# Fitting a minibinder to the loops of a DUF7606 domain

How does a small protein hold on to a surface made mostly of loops? That was the problem posed by this site on a DUF7606 domain-containing protein from Gammaproteobacteria. Nonpolar side chains lay among acids, amides and exposed backbone, so a binder had to cover the greasy spots without depriving the polar groups of hydrogen-bond partners.

The target sequence, possibly one domain of a larger protein: MDESTVVRKAVNYNCGHGQRLKVTYGFNKQGLPTYAQAYLSGKTRFMPINLYLSDMVGTTFGDDNNFSLHTAGITSKKYRADIQVQSPSSEIIYKSCSAR

The starting binder, 89 residues long: SDEEIEELIRRKFFQFKPGPGPIILPSGKPPTEEDFLKLFSKAAKERKASAEVLERAYEKLAKEVEDDKYQKLGLKALKELIERVRRSQ

The predicted pose of the binder on its target:
């Protein structure tokens, strides 16, 4: 069992088209993100960190074949950046989400 | 900058562990040395990292690592990358 995640942080968002979303983020002991989890399309979806698509300025969880969440370069101390969520078909299903 | 490259390598190094749930790599398996090598190679190529910058990143990480099998694989992969970059310069 992987034990890299040491803390979880939840954020509630107001999104475009009157949508709301709650996302839970995992962070490791270096304060770096490990996953995002949210209720999407009728089910709780787990989106692991995507190290190929993430860098210093942008964090992506998930991938093109699954749900994905895109945001700024977040850390355990600064994780309330705007987000966007895409479906497995790459359709944007939550857009312009700001932390409330 | 050289400092940004070093930090990027450090982030990839420490984030390259399975979190709760599925493995985060296309392989669907725990990280291997080859997986680390691919990840570091991509980062180094995109930023045109010199062998010197990669060596500094390696040295800093070597002082920080714990007795962890994935971290040992990551160090081994980074050392291999440094050798490849030096041969190509």
């Amino acid at each position: 069992m992987d034990e890299s995640t040491v803390v979880r942080k939840a954020v509630n968002y107001n999104c475009g088209h009157g949508q709301r979303l709650k996302v839970t983020y995992g962070f490791n002991k270096q304060g770096l993100p490990t996953y995002a989890q949210a209720y999407l399309s009728g089910k709780t979806r787990f989106m692991p960190i995507n190290l190929y698509l993430s860098d210093m300025v942008g964090t992506t969880f998930g991938d093109d074949n699954n749900f994905s969440l895109h945001t700024a370069g977040i850390t355990s101390k600064k994780y309330r950046a705007d987000i966007q969520v895409q479906s497995p078909s790459s359709e944007i299903i939550y857009k312009s989400c700001s932390a409330r | 900058s050289d400092e940004e490259i070093e930090e990027l390598i450090r982030r990839k190094f420490f984030q390259f562990k399975p979190g709760p749930g599925p493995i985060i790599l296309p392989s669907g398996k725990p990280p291997t040395e080859e997986d680390f090598l691919k990840l570091f190679s991509k980062a180094a190529k995109e930023r045109k990292a010199s062998a010197e910058v990669l060596e500094r990143a390696y040295e800093k990480l070597a002082k920080e690592v714990e007795d962890d099998k994935y971290q040992k694989l990551g160090l081994k992969a980074l050392k291999e990358l440094i050798e490849r970059v030096r041969r190509s310069q």

Every structure here was predicted, and the effect of each replacement was judged by computation, not measured.

In the starting model, the binder's first helix lay against target Leu32, Leu51, Asp55 and Met56. The loop after it reached target Ser4, Tyr35 and Phe46, and the second helix met target Leu51 and Tyr52. Each design was built on the current lead, the best sequence up to then, and compared with it.

## The binder's loop and second helix

The first design combined two loop replacements, Lys17Tyr and Ile24Phe, and came out behind in the prediction. Binder Lys17 had rested against target Ser4, and Ile24 against target Leu51. With aromatic rings at both positions, the complex could not be placed reliably. The rings may have been too bulky, but neither could be blamed individually, and the starting sequence remained the lead.

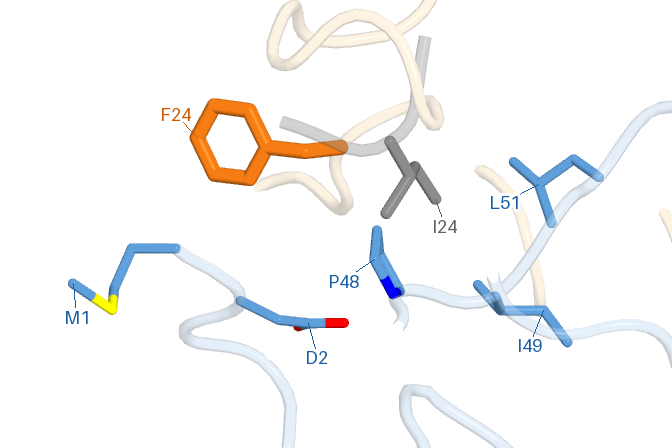
Ile24Phe near target Pro48, Ile49 and Leu51, with the old side chain in gray, the new one in orange and target residues in blue. Each close-up shows one of several predicted models, with close polar atoms joined by dashes; only those that persist from model to model count as bonds in the text.

Ala43Val, in the second helix, came out ahead and became the current lead. Neither alanine nor valine made a lasting contact with the target, and binder Pro22 lost its packing against target Phe46. The contacts therefore did not explain the gain, though the larger side chain might have improved packing within the binder.

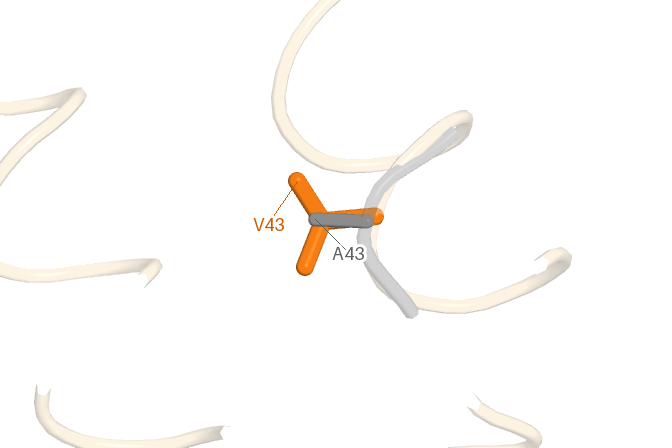
Ala43Val, with no target residue near enough to be drawn.

## The first helix and the surface around target Leu32

Shortening a side chain in the first helix with Gln15Asn put the design behind in the prediction. Binder Gln15 had packed against target Leu32 and Leu51 while hydrogen-bonding to the backbone of target Pro33. The asparagine variant had no dependable pose. Asparagine keeps the amide but is one methylene shorter, so it plausibly lacked the reach to do both jobs.

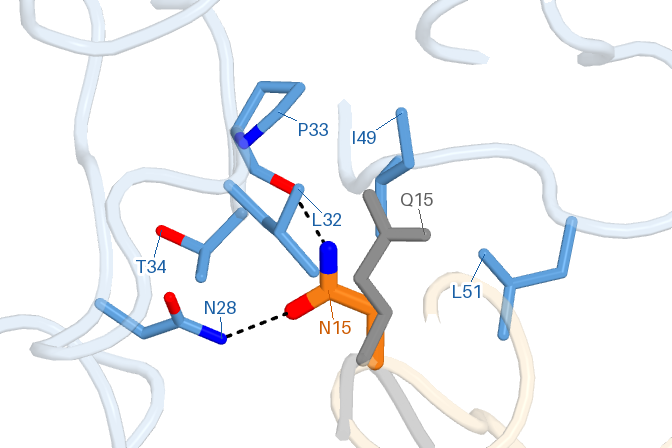
Gln15Asn among target Leu32, Pro33 and Leu51.

With Arg10Asn, in the same helix, the design came out far behind. Binder Arg10 had only grazed target Gln30, yet its replacement left the model without a convincing arrangement of the two proteins. So faint a contact could not account for the loss. The arginine's charge or length may have mattered indirectly.

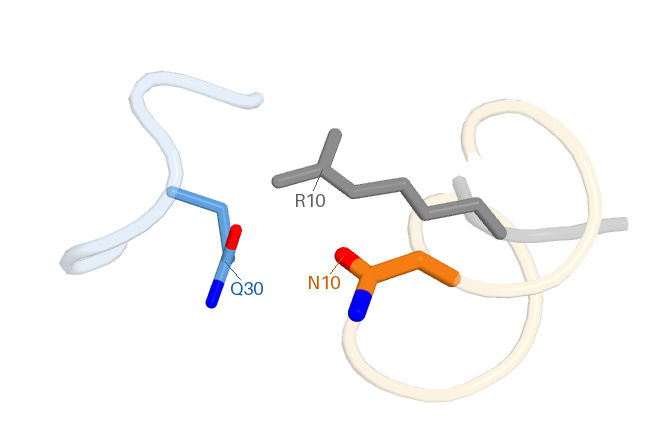
Arg10Asn beside target Gln30.

Gln15Glu also left the design far behind the current lead. No trustworthy pose emerged in place of the glutamine's contacts with target Leu32, Pro33 and Leu51. Proline has no backbone NH, so its part in a hydrogen bond is to accept through its carbonyl. Glutamate has the right length, but when charged it cannot donate, and its charge would sit poorly between two leucines. Taken with the asparagine result, this suggested that both reach and a neutral donor mattered.

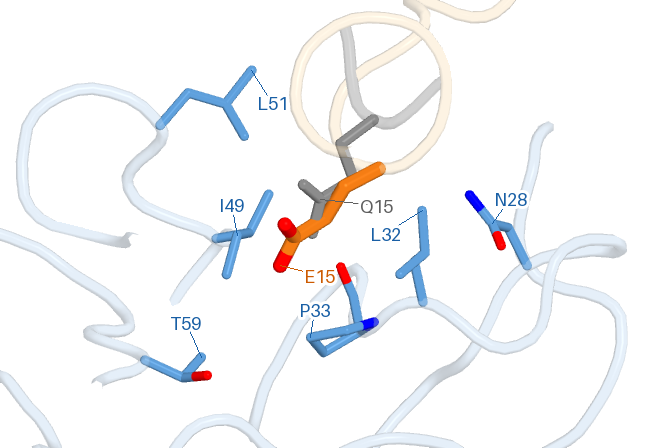
Gln15Glu near target Leu32, Pro33 and Leu51, with the variant laid onto the earlier design's pose.

## The loop between target Asp2 and Leu51

Lys17Gln and Pro20Leu, made together in the loop, came out ahead in the prediction, and both were carried forward. In the lead, binder Lys17 had only brushed target Ser4 and Pro20 had held no steady contact. Now Gln17 packed against Ser4, and Leu20 against target Asp2 and Thr34. Elsewhere, binder Ile23 gained a contact with target Gly62, while Lys12 lost its packing on target Leu51. Glutamine suits a small polar neighbor, and leucine offers more reach and backbone freedom than proline, but their contributions could not be separated.

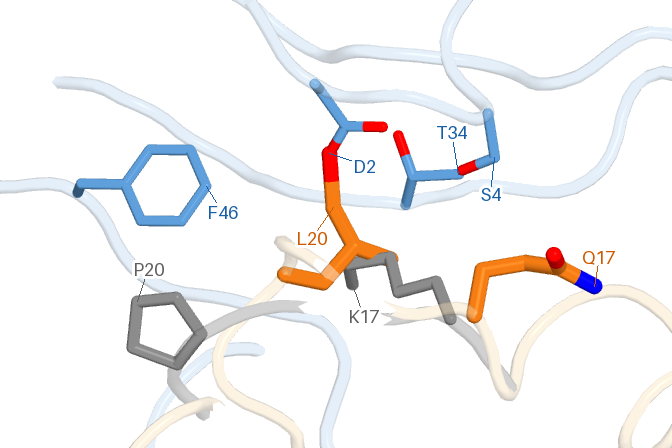
Pro20Leu and Lys17Gln with target Asp2, Ser4, Thr34 and Phe46, with the old binder laid onto the new pose.

Another loop pair, Phe16Met and Leu25Ala, moved the design ahead again and gave a new lead. Methionine packed on target Leu51, as phenylalanine had, and binder position 25 stayed out of steady contact before and after. A flexible methionine might have fitted the leucine more easily, or the smaller alanine might have helped the loop settle. The contacts did not decide between these readings.

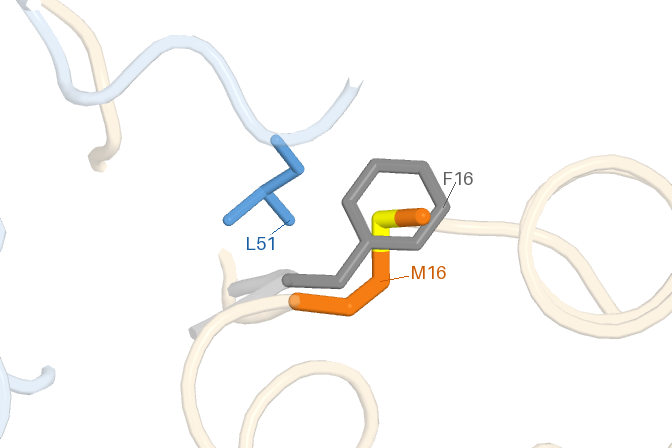
Phe16Met against target Leu51.

## Contacts along the two helices

The design carrying Leu8Ala and Arg10Gln, both in the first helix, came out far behind. Binder Leu8 had packed against target Asp55, and alanine no longer did, presumably because a methyl group could not span the gap. The light touch between position 10 and target Gln30 disappeared too. Either replacement could have been responsible, although both designs that gave up Arg10 had now fared badly.

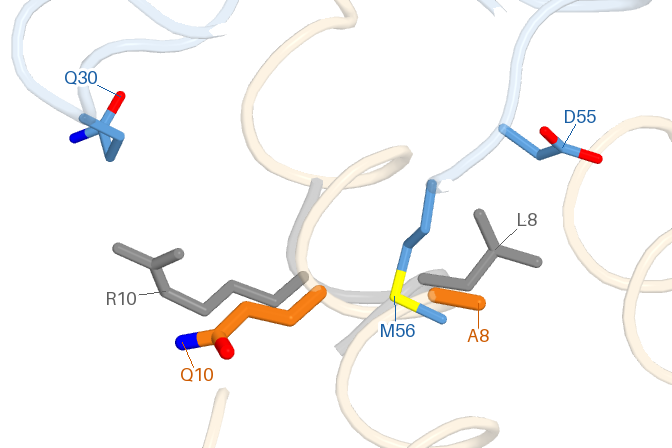
Leu8Ala and Arg10Gln with target Gln30, Asp55 and Met56.

Pairing Ile24Val in the loop with Leu39Arg in the second helix sent the design far behind in the prediction. In this lead, binder Ile24 had no steady target contact, whereas Leu39 lay against target Leu51 and Tyr52. The variant could not be positioned with confidence. Putting a charged group on that nonpolar patch seemed the likelier cause, but it was not tested alone.

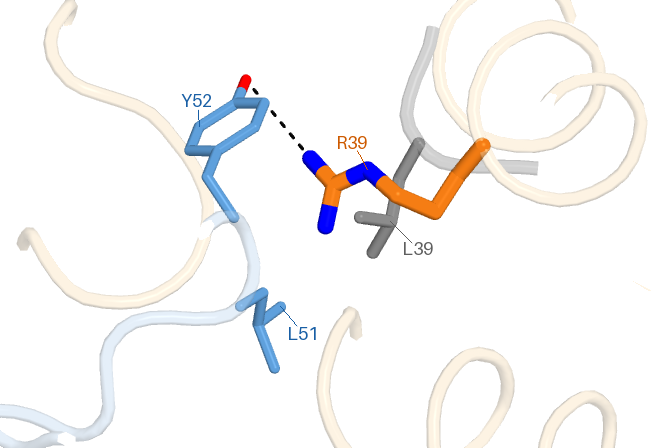
Leu39Arg beside target Leu51 and Tyr52.

## Around target Asn28, Gln30 and Pro33

Phe14Met in the first helix, together with Pro22Tyr in the loop, came out far behind. Binder Phe14 had packed against target Gln30 and used its backbone to hydrogen-bond to target Asn28. Methionine kept the packing, but the hydrogen bond was gone. At position 22, a faint contact with target Phe46 gave way to equally faint ones with Pro48, Ile49 and Leu51.

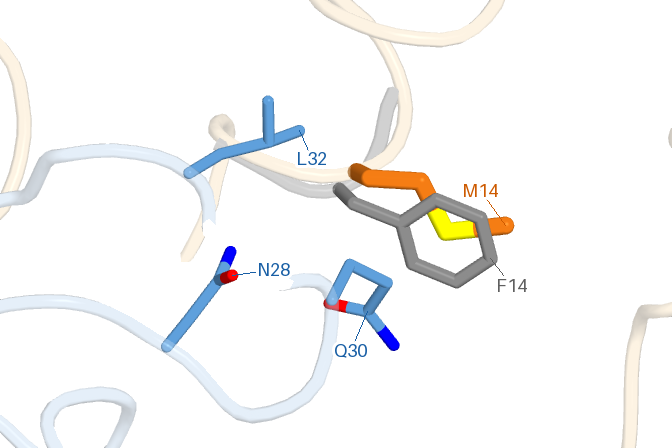
Phe14Met with target Asn28, Gln30 and Leu32.

On its own, Phe14Met likewise fell far behind in the prediction, so this replacement was enough for a large loss. The methionine merely skimmed target Asn28, Gln30 and Leu32, again without the hydrogen bond. A side chain can influence a bond that it does not make itself: the flat, rigid ring may have seated the helix so that its backbone could meet Asn28.

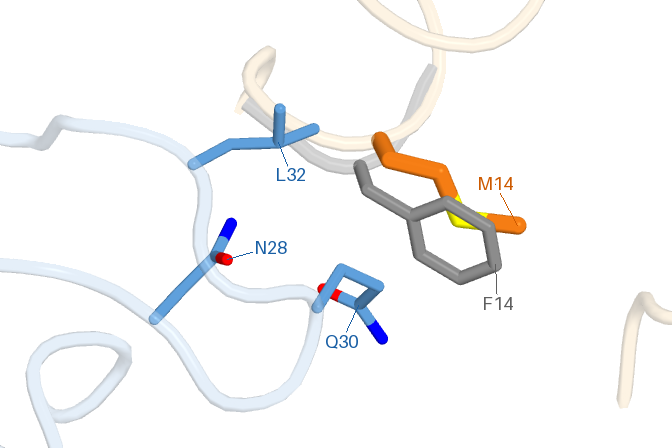
Phe14Met as a single replacement, beside target Asn28, Gln30 and Leu32.

Gln15Asn was then tried on the current lead, and this time came out far behind. The lead still used binder Gln15 to engage target Leu32, Leu51 and the Pro33 backbone, and the shorter amide again yielded no reliable pose. The intervening loop replacements had evidently not relaxed the demands on this position.

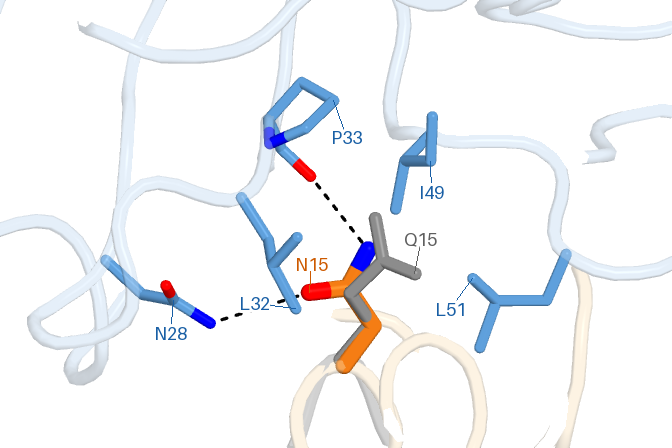
Gln15Asn near target Asn28, Leu32, Pro33 and Leu51.

A design with Phe14Leu and the loop replacement Ile23Trp came out far behind as well. Binder Leu14 packed against target Gln30 and Leu32 but, like methionine, lacked the backbone bond to Asn28. Position 23 traded glancing contacts with target Met1 and Asp2 for one with Asn50. The tryptophan's share of the loss was unknown, but the pattern suggested that position 14 needed more than a hydrophobic side chain.

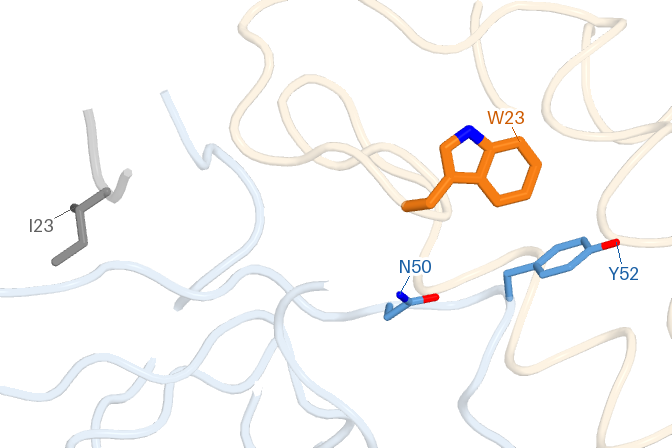
Ile23Trp near target Asn50 and Tyr52, with the old binder laid onto the new pose.

Combining Gln15His with Leu20Tyr put the design far behind the lead. Binder Gln15 had held its usual three partners, while Leu20 had only lightly touched target Asp2 and Pro48. No credible pose was found for the variant. Histidine can donate a hydrogen bond, but its ring may not have reproduced glutamine's reach and shape. The tyrosine could also have contributed.

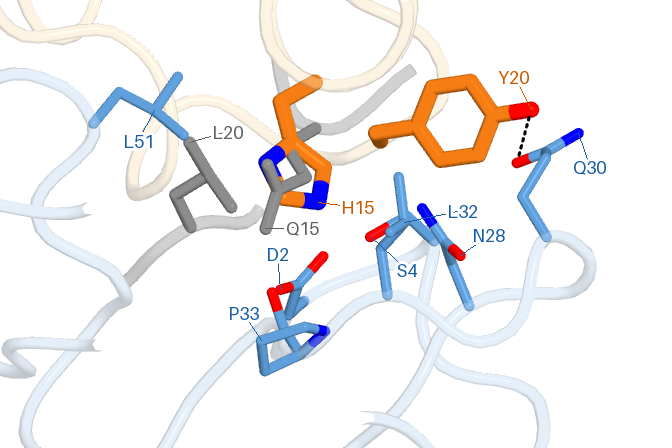
Gln15His and Leu20Tyr with target Asp2, Ser4, Leu32, Pro33 and Leu51.

## The second helix and target Tyr52

Lys42Phe, in the second helix, came out ahead in the prediction and took over as the current lead. Binder Lys42 had both packed against target Tyr52 and hydrogen-bonded to its backbone. Phenylalanine kept only the packing. A ring offers tyrosine a broad nonpolar face, and this apparently outweighed a hydrogen bond from a flexible lysine, for which water would compete.

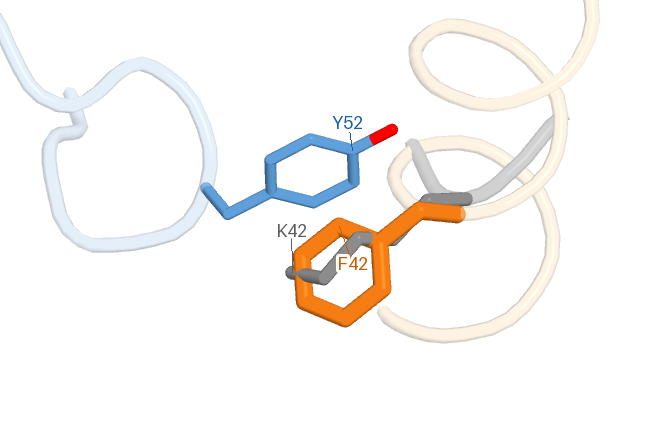
Lys42Phe against target Tyr52.

Two charge reversals, Glu46Lys in the second helix and Lys60Glu in the third, came out about level with the lead and were not kept. Neither position had a steady target contact before or after, and together they left the net charge unchanged. Binder Met16 registered a gain in packing on target Leu51, with no clear benefit.

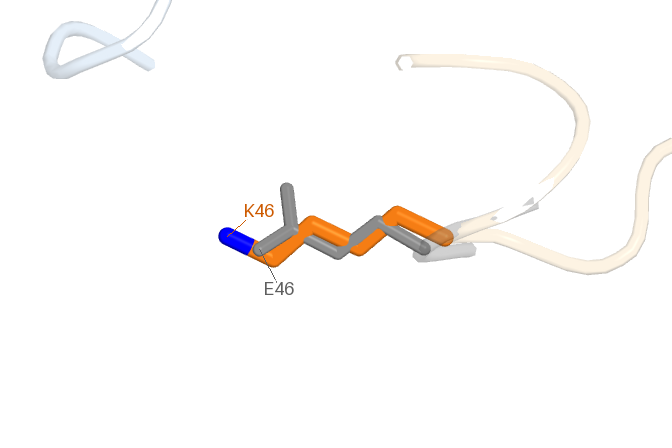
Glu46Lys, with no target residue close enough to be shown.

## The interface as a whole

The best design carried Phe16Met, Lys17Gln, Pro20Leu, Leu25Ala, Lys42Phe and Ala43Val. It came out far ahead of the start in the prediction, with a confidently modelled interface.

Its sequence: SDEEIEELIRRKFFQMQPGLGPIIAPSGKPPTEEDFLKLFSFVAKERKASAEVLERAYEKLAKEVEDDKYQKLGLKALKELIERVRRSQ

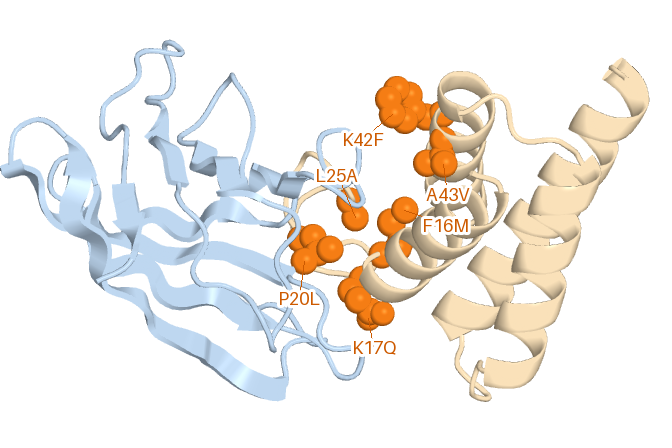
The whole final complex, with the target in pale blue, the binder in pale orange and side chains that differ from the start as orange spheres.

So what did this target want? The predictions favored a first helix with glutamine at position 15, long enough to lie against target Leu32 and Leu51 and donate to Pro33, and phenylalanine at 14, against target Gln30 with its backbone bonded to Asn28. They also favored keeping Arg10, for unclear reasons, and more tentatively Leu8 against target Asp55.

On the second helix, they favored nonpolar cover for target Leu51 and Tyr52, from Leu39 and an aromatic Phe42, with valine next door at 43. In the loop, they favored polar Gln17 at target Ser4 together with Leu20 at target Asp2. The final model also had binder Glu7 and Arg11 on target Met56, Lys12 bonded to the backbone of target Leu51 and Ser54, and salt bridges from binder Arg47 to target Asp55 and binder Glu66 to target Lys29, though none of these binder residues was varied.

The predictions argued against a shorter or charged side chain at position 15, an aliphatic one at 14 and asparagine at 10. On the weaker evidence of paired replacements, they also argued against a charge at 39 and new aromatic bulk in the loop.